Fitting a minibinder to an Ig-like domain of Contactin-1

This site on an Ig-like C2-type domain of human Contactin-1 poses a problem of mixed chemistry. Its strands and loops set nonpolar side chains beside charged and polar groups, so a binder must cover the greasy patches without leaving their polar neighbours short of partners.

Target sequence: PIFEEQPINTIYPEESLEGKVSLNCRARASPFPVYKWRMNNGDVDLTSDRYSMVGGNLVINNPDKQKDAGIYYCLASNNYGMVRSTEATLS

Starting binder, 87 residues: SNANGNGQDSREDRLEFAADLVAEGIRTGNFDDANQWFGQWPDAELEALAREAVAYARRADRPYSEDEKRRVIEWLQRLAEEARRRQ

Co-folded model of the target and the binder:
């Protein structure tokens, strides 16, 4: 896979004004890649209602500075390869 | 941390990625990503590779619960059935 879009450093939005933040990731590959997100070298728990994915983009609903601030990156892989994005800080 | 894709993009890295997808399916019951990743491979190799990914995922883990064992068996059976239907 080859990245077409990678996550960028993002300032944590104030909870009262927004309600979610998006970290973007998109890779071009044949066959199409599967995406995974990591935070601080741990897996992002997508079973939580607060986290979801839209394509390769990670959407965090009701972000909590103490729980969600950290260093994020995505991985995109198919059977022929894997690529790791640049790291992006959410603060 | 391999941003430029040098020798860190090995077969082992892909297997670890696939094993993480399998582990997530075992934990949650949702194998959609694992099915997509493995479904892109030739059918004759699919079952053997899925079993390798399961074995890889178990090396670092605690014993599976009875539900988790059942999910693994059912998932592997489904992959084998799909591989046969594509033949």
């Amino acid at each position: 896979p080859i990245f077409e879009e990678q996550p960028i450093n993002t300032i944590y939005p104030e909870e009262s004004l927004e309600g979610k933040v998006s970290l973007n990731c998109r890779a071009r590959a044949s066959p199409f890649p599967v995406y995974k997100w990591r935070m601080n070298n741990g897996d992002v728990d997508l079973t939580s209602d607060r986290y979801s994915m839209v394509g390769g983009n990670l959407v965090i609903n009701n972000p909590d500075k103490q729980k969600d601030a950290g260093i994020y990156y995505c991985l995109a892989s198919n059977n022929y390869g894997m690529v790791r994005s640049t790291e992006a800080t959410l603060s | 941390s391999n941003a430029n894709g040098n020798g860190q993009d090995s077969r082992e890295d892909r297997l670890e990625f696939a094993a993480d997808l399998v582990a997530e399916g075992i934990r949650t019951g949702n194998f959609d990503d694992a099915n997509q990743w493995f479904g892109q491979w030739p059918d004759a190799e699919l079952e053997a590779l899925a079993r390798e990914a399961v074995a890889y995922a178990r090396r670092a883990d605690r014993p599976y619960s009875e539900d988790e064992k059942r999910r693994v068996i059912e998932w592997l059976q489904r992959l084998a059935e799909e591989a046969r239907r594509r033949q």

Each binding verdict here is computed from a predicted structure; neither structures nor outcomes are measured. The binder begins with its first two helices against the target. Each round applies one or more swaps to the working design, the best binder so far.

Round 1. N2K+F17N+Q40F changes three binder residues. Loop residue Asn2 has no steady contact, Phe17 in helix 1 rests on target Val34, Lys36, Leu75, Ser77 and Met82, and Gln40 in helix 2 meets target Pro31 and Phe32. This binder is predicted to be a far weaker hit than the starting design, which stays. It cannot be placed reliably on the target. Losing the broad aromatic contact is a likely cause, though no swap is isolated.

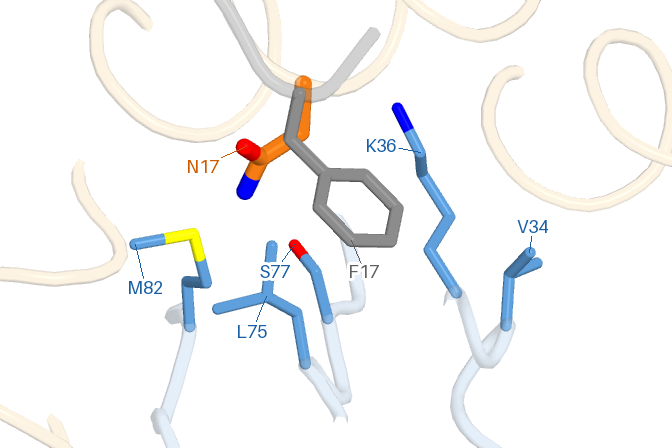
F17N laid onto the earlier pose, with the old side chain gray, the new one orange, and target Val34, Lys36, Leu75, Ser77 and Met82 blue. In every panel, a dashed line is a polar contact in that particular model; the text goes by what most predictions agree on, which may be fewer bonds.

Round 2. D33S shortens a helix 2 aspartate that lies against target Val34. With this swap, the binder's predicted hold is essentially unchanged, and Asp33 stays. Ser33 only grazes Val34, while binder Gln40 gains contacts with target Asn78 and Asn79. The aspartate's charge and packing seem dispensable.

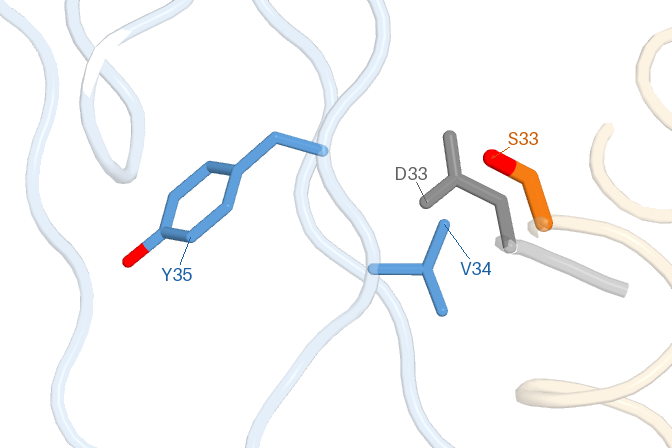
D33S beside target Val34 and Tyr35.

Round 3. R14M replaces a helix 1 arginine that hydrogen-bonds to the backbone of target Asn79 and leans on Tyr80 and Gly81. The computed outcome is positive for binding, and R14M enters the working design. Met14 lies against target Asn79 and Gly81. Binder Gln40 gains contacts with target Asn78 and Asn79, while binder Gln36 loses a hydrogen bond to target Pro33. Perhaps holding a bulky charged group here costs more than its hydrogen bond repays.

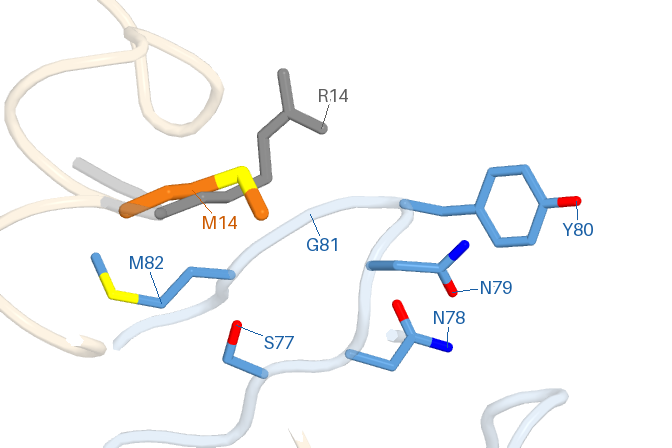
R14M beside the target stretch from Ser77 to Met82.

Round 4. F17S puts serine in place of the helix 1 ring that spans target Val34, Lys36, Leu75, Ser77 and Met82. We'd expect binding to be far weaker than the working design's, so Phe17 stays. No dependable bound arrangement emerges. This single swap shows that the position matters, probably because a small polar side chain cannot cover the nonpolar surface across these strands.

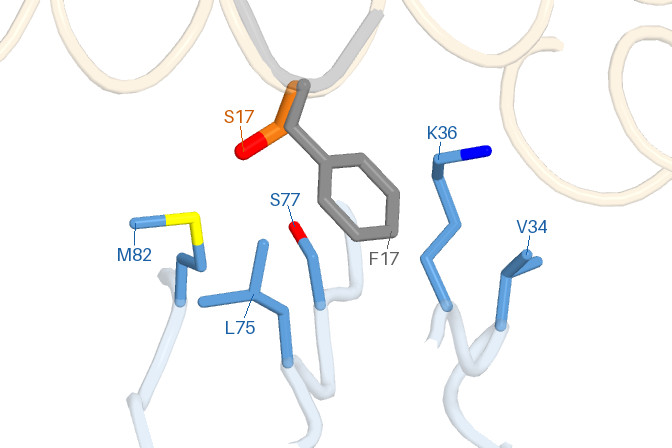
F17S laid onto the earlier pose, among target Val34, Lys36, Leu75, Ser77 and Met82.

Round 5. D9V+D33S+L76F alters binder Asp33, which touches target Val34, along with loop residue Asp9 and helix 4 residue Leu76, neither in steady contact in the working design. The combination leaves the modelled hold far tighter, and all three swaps are carried forward. Val9 settles on target Met82, Ser33 skims Val34, and Phe76 makes no steady contact. The binder shifts, bringing its Asp20 against target Asp43 and its Glu24 and Thr28 against target Leu46. Valine's nonpolar contact and the new seating plausibly help, but no swap can take sole credit.

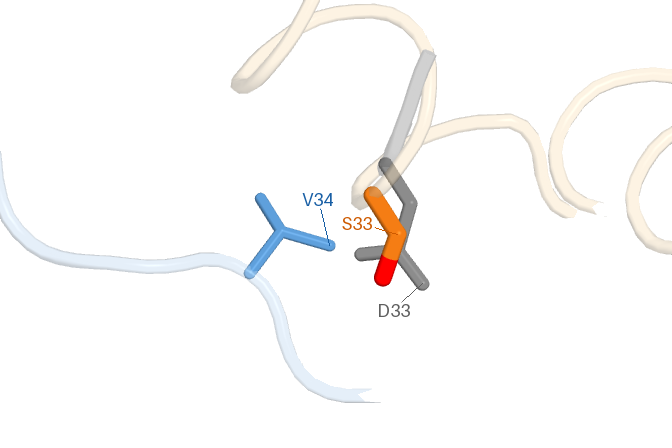
D33S next to target Val34.

Round 6. Q8N shortens a binder loop glutamine that has no lasting target contact. Our model estimates that binding hardly changes, and Gln8 stays. Asn8 finds no partner either, as might be expected when one amide replaces another outside the interface.

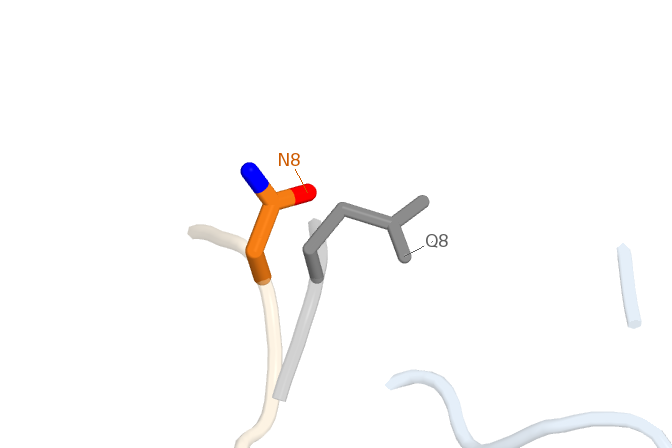
Q8N, with no target residue close enough to draw.

Round 7. G5W+V9Y+T28Y introduces three aromatics. In the binder's opening loop, Gly5 brushes target Phe3 and Arg84, and Val9 sits on Met82; in helix 1, Thr28 meets target Leu46 and Thr47. The variant is a weaker predicted hit and is dropped. Trp5 has no steady contact, Tyr9 keeps Met82, and Tyr28 adds hydrogen bonds to the backbone of Leu46 and Thr47, while binder Glu24 loses Leu46. Added bulk may disturb the fit, but the contacts identify no clear culprit.

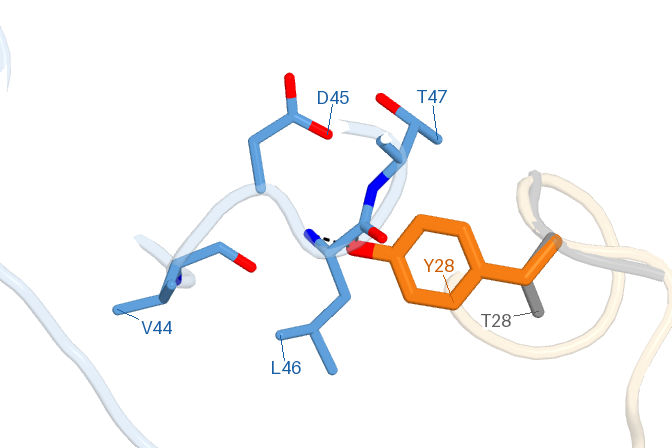
T28Y beside target Val44, Asp45, Leu46 and Thr47.

Round 8. D13E+Y64R+F76L lengthens helix 1 residue Asp13, which just reaches target Met82 and Arg84, and replaces binder Tyr64 and Phe76, neither in steady contact. With these swaps the computed hold is about the same, so none is kept. Glu13 forms a salt bridge with Arg84 and hydrogen bonds appear elsewhere, but binder Met14 and Glu24 lose their packing against target Gly81 and Leu46, respectively. Gains and losses may cancel, and Phe76 appears inessential.

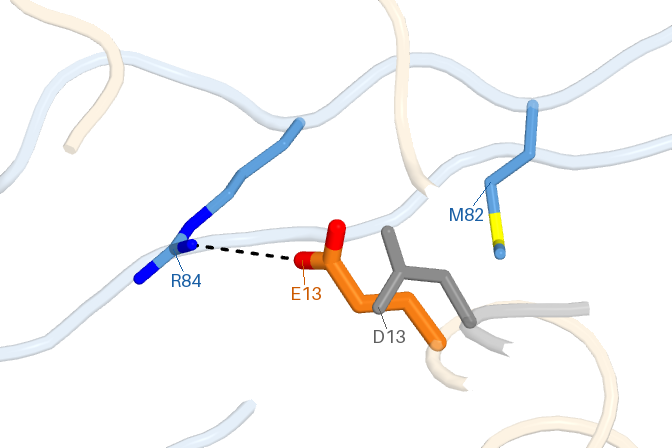
D13E near target Met82 and Arg84.

Round 9. M14Q puts a polar side chain of similar length where binder Met14 lies on target Gly81 and Met82. We'd expect binding on par with the working design's, and Met14 stays. Gln14 makes only glancing contact with Met82. Since the lost packing costs so little, the gain in round 3 probably owes more to removing arginine than to adding methionine.

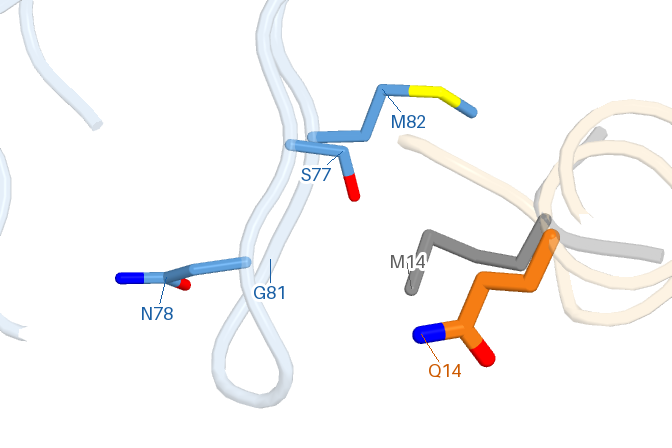
M14Q with target Ser77, Asn78, Gly81 and Met82.

Round 10. M14R+E24K+R27K makes helix 1 more positive. Met14 touches target Gly81 and Met82, Glu24 pairs with target Lys36 and rests on Leu46, and Arg27 grazes target Thr47. The swaps leave the predicted hold far looser and are discarded. The binder has no reliable placement, so new contacts cannot be read. Restoring arginine and setting a lysine near target Lys36 could both contribute.

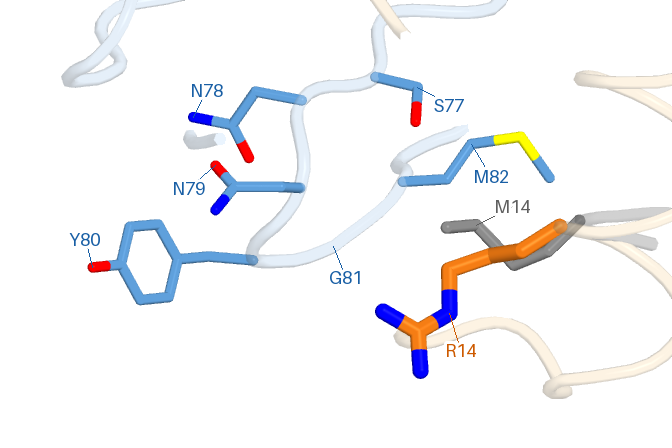
M14R with target residues Ser77 through Met82.

Round 11. N6V+G7F+D20K changes the opening loop and helix 1. Binder Asn6 touches target Ile2 and hydrogen-bonds to the Phe3 backbone, and Gly7 skims target Met82 and Val83. Binder Asp20 forms a salt bridge with target Arg38 while lying against Lys36 and the like-charged Asp43. Our model estimates greatly diminished binding, and the swaps are dropped. Val6 loses contact, while Phe7 covers target Pro1, Ile2 and Val83. Lys20 pairs with Asp43 but sits close to Arg38, which also loses its bridge to binder Glu16. Disrupted pairing around Arg38 may outweigh the gains, though D20K is not isolated.

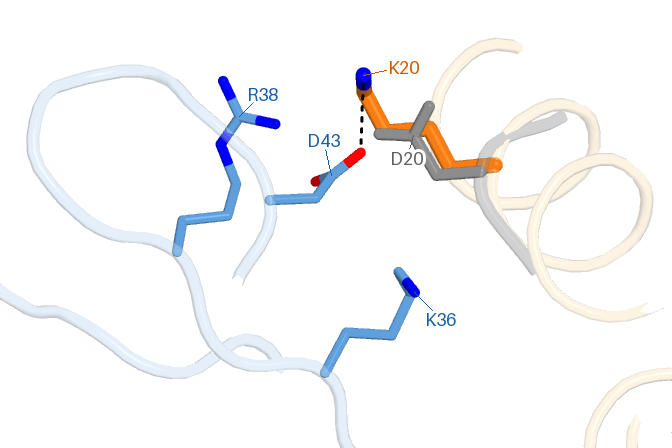
D20K among target Lys36, Arg38 and Asp43.

Round 12. D13E+F17L+R62G replaces binder Asp13, in light contact with target Met82 and Arg84; Phe17, the ring across the target strands; and loop residue Arg62, near the like charge of target Arg38. This binder is predicted to be a weaker hit and is set aside. Glu13 again pairs with Arg84, and Gly62 has no steady contact. Leu17 keeps target Lys36 and Met82 but misses Val34, Leu75 and Ser77, and binder Asp20 and Leu21 come away from Lys36. With D13E tolerated in round 8, leucine's smaller footprint is the likeliest explanation.

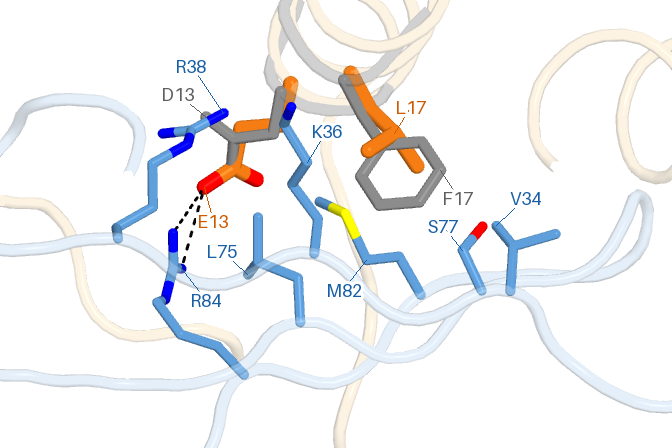
F17L and D13E with target Val34, Lys36, Arg38, Leu75, Ser77, Met82 and Arg84.

Round 13. N6G removes the side chain of binder Asn6, which engages target Ile2 and the Phe3 backbone. With glycine there, the modelled hold is much the same, and Asn6 stays. Gly6 gives up both contacts and merely brushes target Arg84. Contacts from this probably flexible loop seem to be worth little.

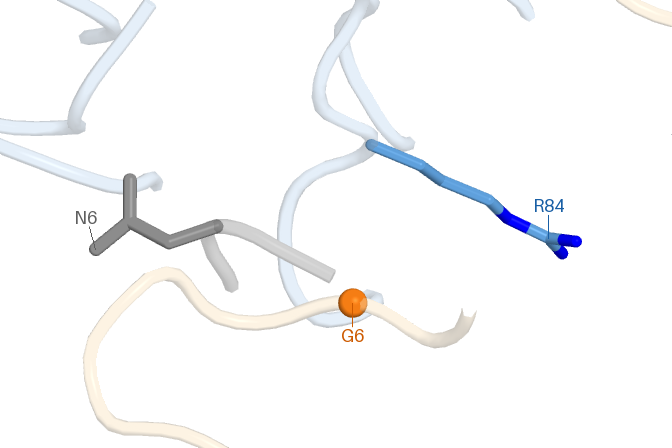
N6G near target Arg84, with the old binder laid onto the new pose.

Round 14. V9Y enlarges the binder loop residue resting on target Met82. Computed against the working design, the outcome is flat for binding, so Val9 stays. Tyr9 keeps Met82, reaches target Gly81 and hydrogen-bonds to the backbone of target Tyr80. Either side chain may cover Met82 well enough, which points to G5W, T28Y or the combination as the source of the loss in round 7.

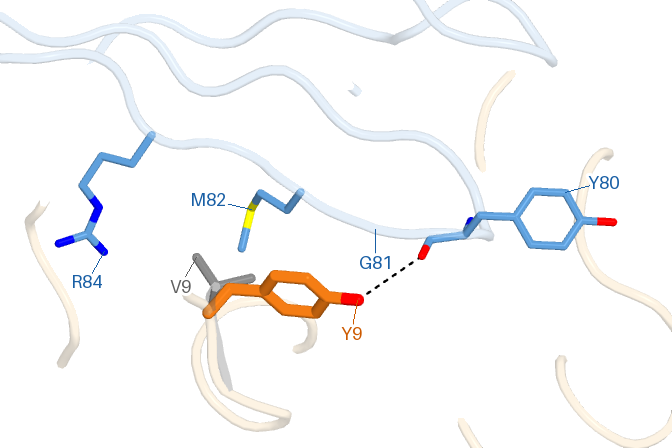
V9Y beside target Tyr80, Gly81, Met82 and Arg84.

Round 15. T28L places a larger, nonpolar side chain where binder Thr28 meets target Leu46 and Thr47. We'd expect binding to match the working design's, which keeps Thr28. Leu28 touches the same pair, while binder Glu24 loses its contact with Leu46. Extra nonpolar surface here may simply trade one contact for another.

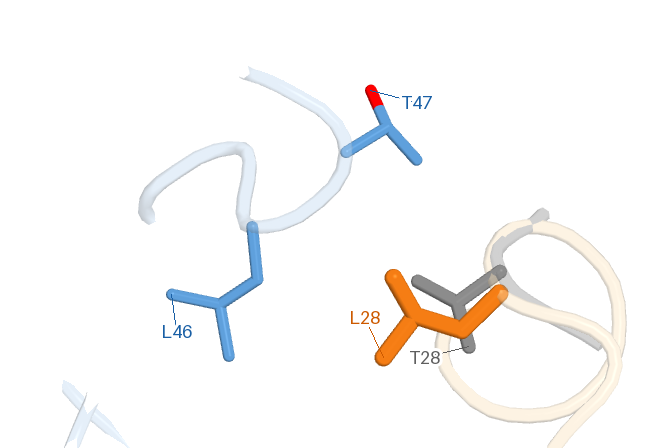
T28L against target Leu46 and Thr47.

Round 16. G7S+Q40M+R62H changes binder Gly7, which skims target Met82 and Val83, and binder Arg62, near target Arg38. It also replaces Gln40, which lies on target Pro31, Asn78 and Asn79 and hydrogen-bonds to the backbone of Phe32 and Asn79. The swaps leave the predicted hold about as it was and are not adopted. Ser7 grazes Met82, and His62 has no steady partner. Met40 loses the side-chain hydrogen bonds but keeps the packing and the bond from its own backbone to Asn79, suggesting that reach matters more here than the amide.

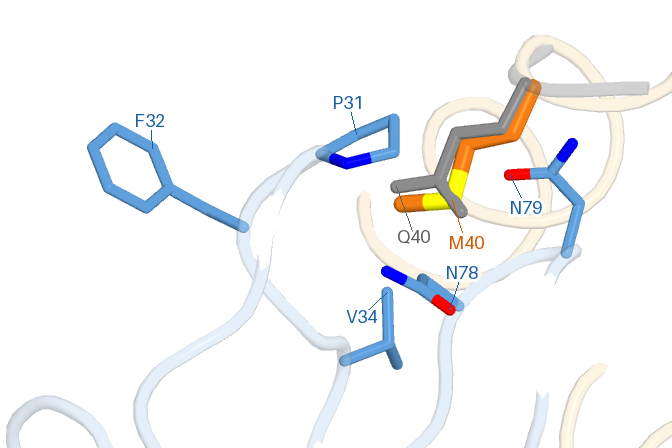
Q40M with target Pro31, Phe32, Val34, Asn78 and Asn79.

Round 17. W41N replaces a loop tryptophan, just past helix 2, that lies against target Asn79. Our model estimates sharply diminished binding, so Trp41 stays. Asn41 has no steady contact. Although binder Met14 and Trp37 gain contacts with Asn79, binder Glu16 and Asp20 both lose their salt bridges to target Arg38, with Asp20 turning to target Lys36. The large ring may therefore help seat the whole binder, a bigger role than its local contact suggests.

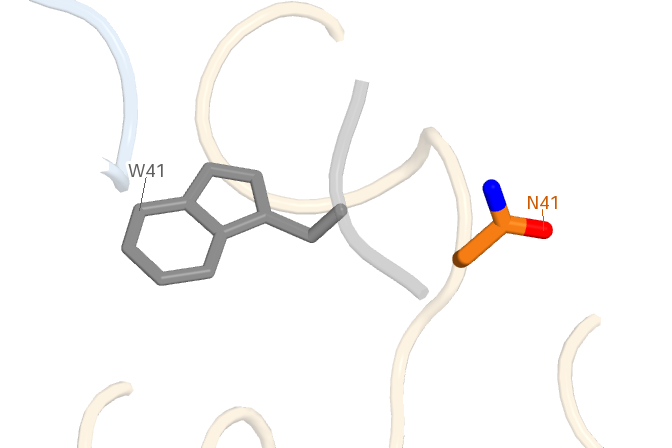
W41N with the old binder laid onto the new pose and no target residue close enough to draw.

Round 18. N6F+D20Y+Q40N changes binder Asn6, on target Ile2 and Phe3; Asp20, paired with target Arg38; and Gln40, spanning target Pro31, Phe32, Asn78 and Asn79. The variant is a weaker predicted hit and is not kept. Phe6 has no steady contact, and Tyr20 rests on target Lys36 and Asp43 without a salt bridge. Asn40 loses Asn78 and the side-chain hydrogen bonds, while binder Glu24 loses its bridge to Lys36. Lost charge pairing and shorter reach are both plausible causes, and this round cannot separate them.

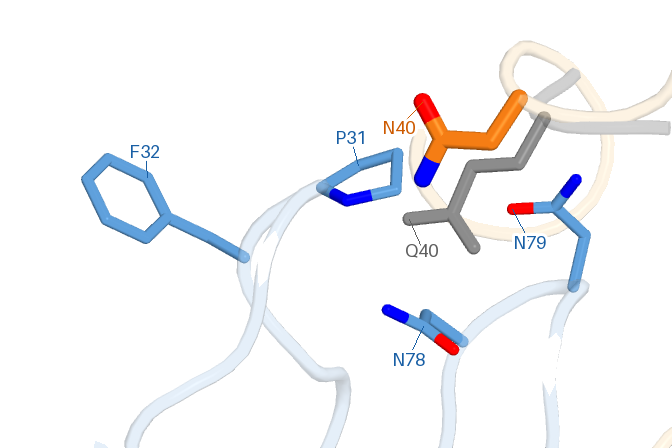
Q40N with target Pro31, Phe32, Asn78 and Asn79.

The best design overall comes from round 5. It carries D9V+R14M+D33S+L76F and is predicted to bind far better than the start, with a confidently modelled interface.

Final sequence: SNANGNGQVSREDMLEFAADLVAEGIRTGNFDSANQWFGQWPDAELEALAREAVAYARRADRPYSEDEKRRVIEWFQRLAEEARRRQ

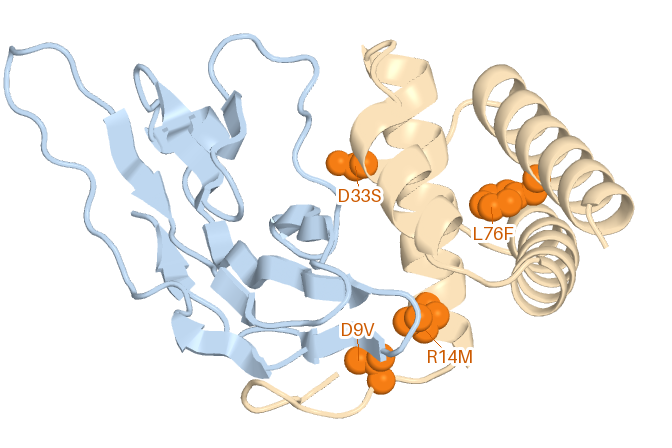
The whole final complex, with the target pale blue, the binder pale orange and the side chains that differ from the start as orange spheres.

For this target, the predictions favor two aromatic anchors on the binder: Phe17 across target Val34, Lys36, Leu75, Ser77 and Met82, and Trp41 against target Asn79. Binder Leu21 and Trp37 add cover over Val34, though no swap tests them. Acidic side chains at binder positions 16, 20 and 24 appear to suit target Arg38 and Lys36, on the evidence of contacts and combined swaps.

Near target Met82, the predictions favor an uncharged binder residue at position 14, either methionine or glutamine, and accept valine or tyrosine at position 9. Binder position 40 accommodates a long side chain such as glutamine or methionine, while positions 6, 8, 28 and 33 allow some variation. The changes to avoid, by these predictions, are shrinking either aromatic anchor, returning arginine to position 14, and placing positive charge opposite target Lys36 and Arg38.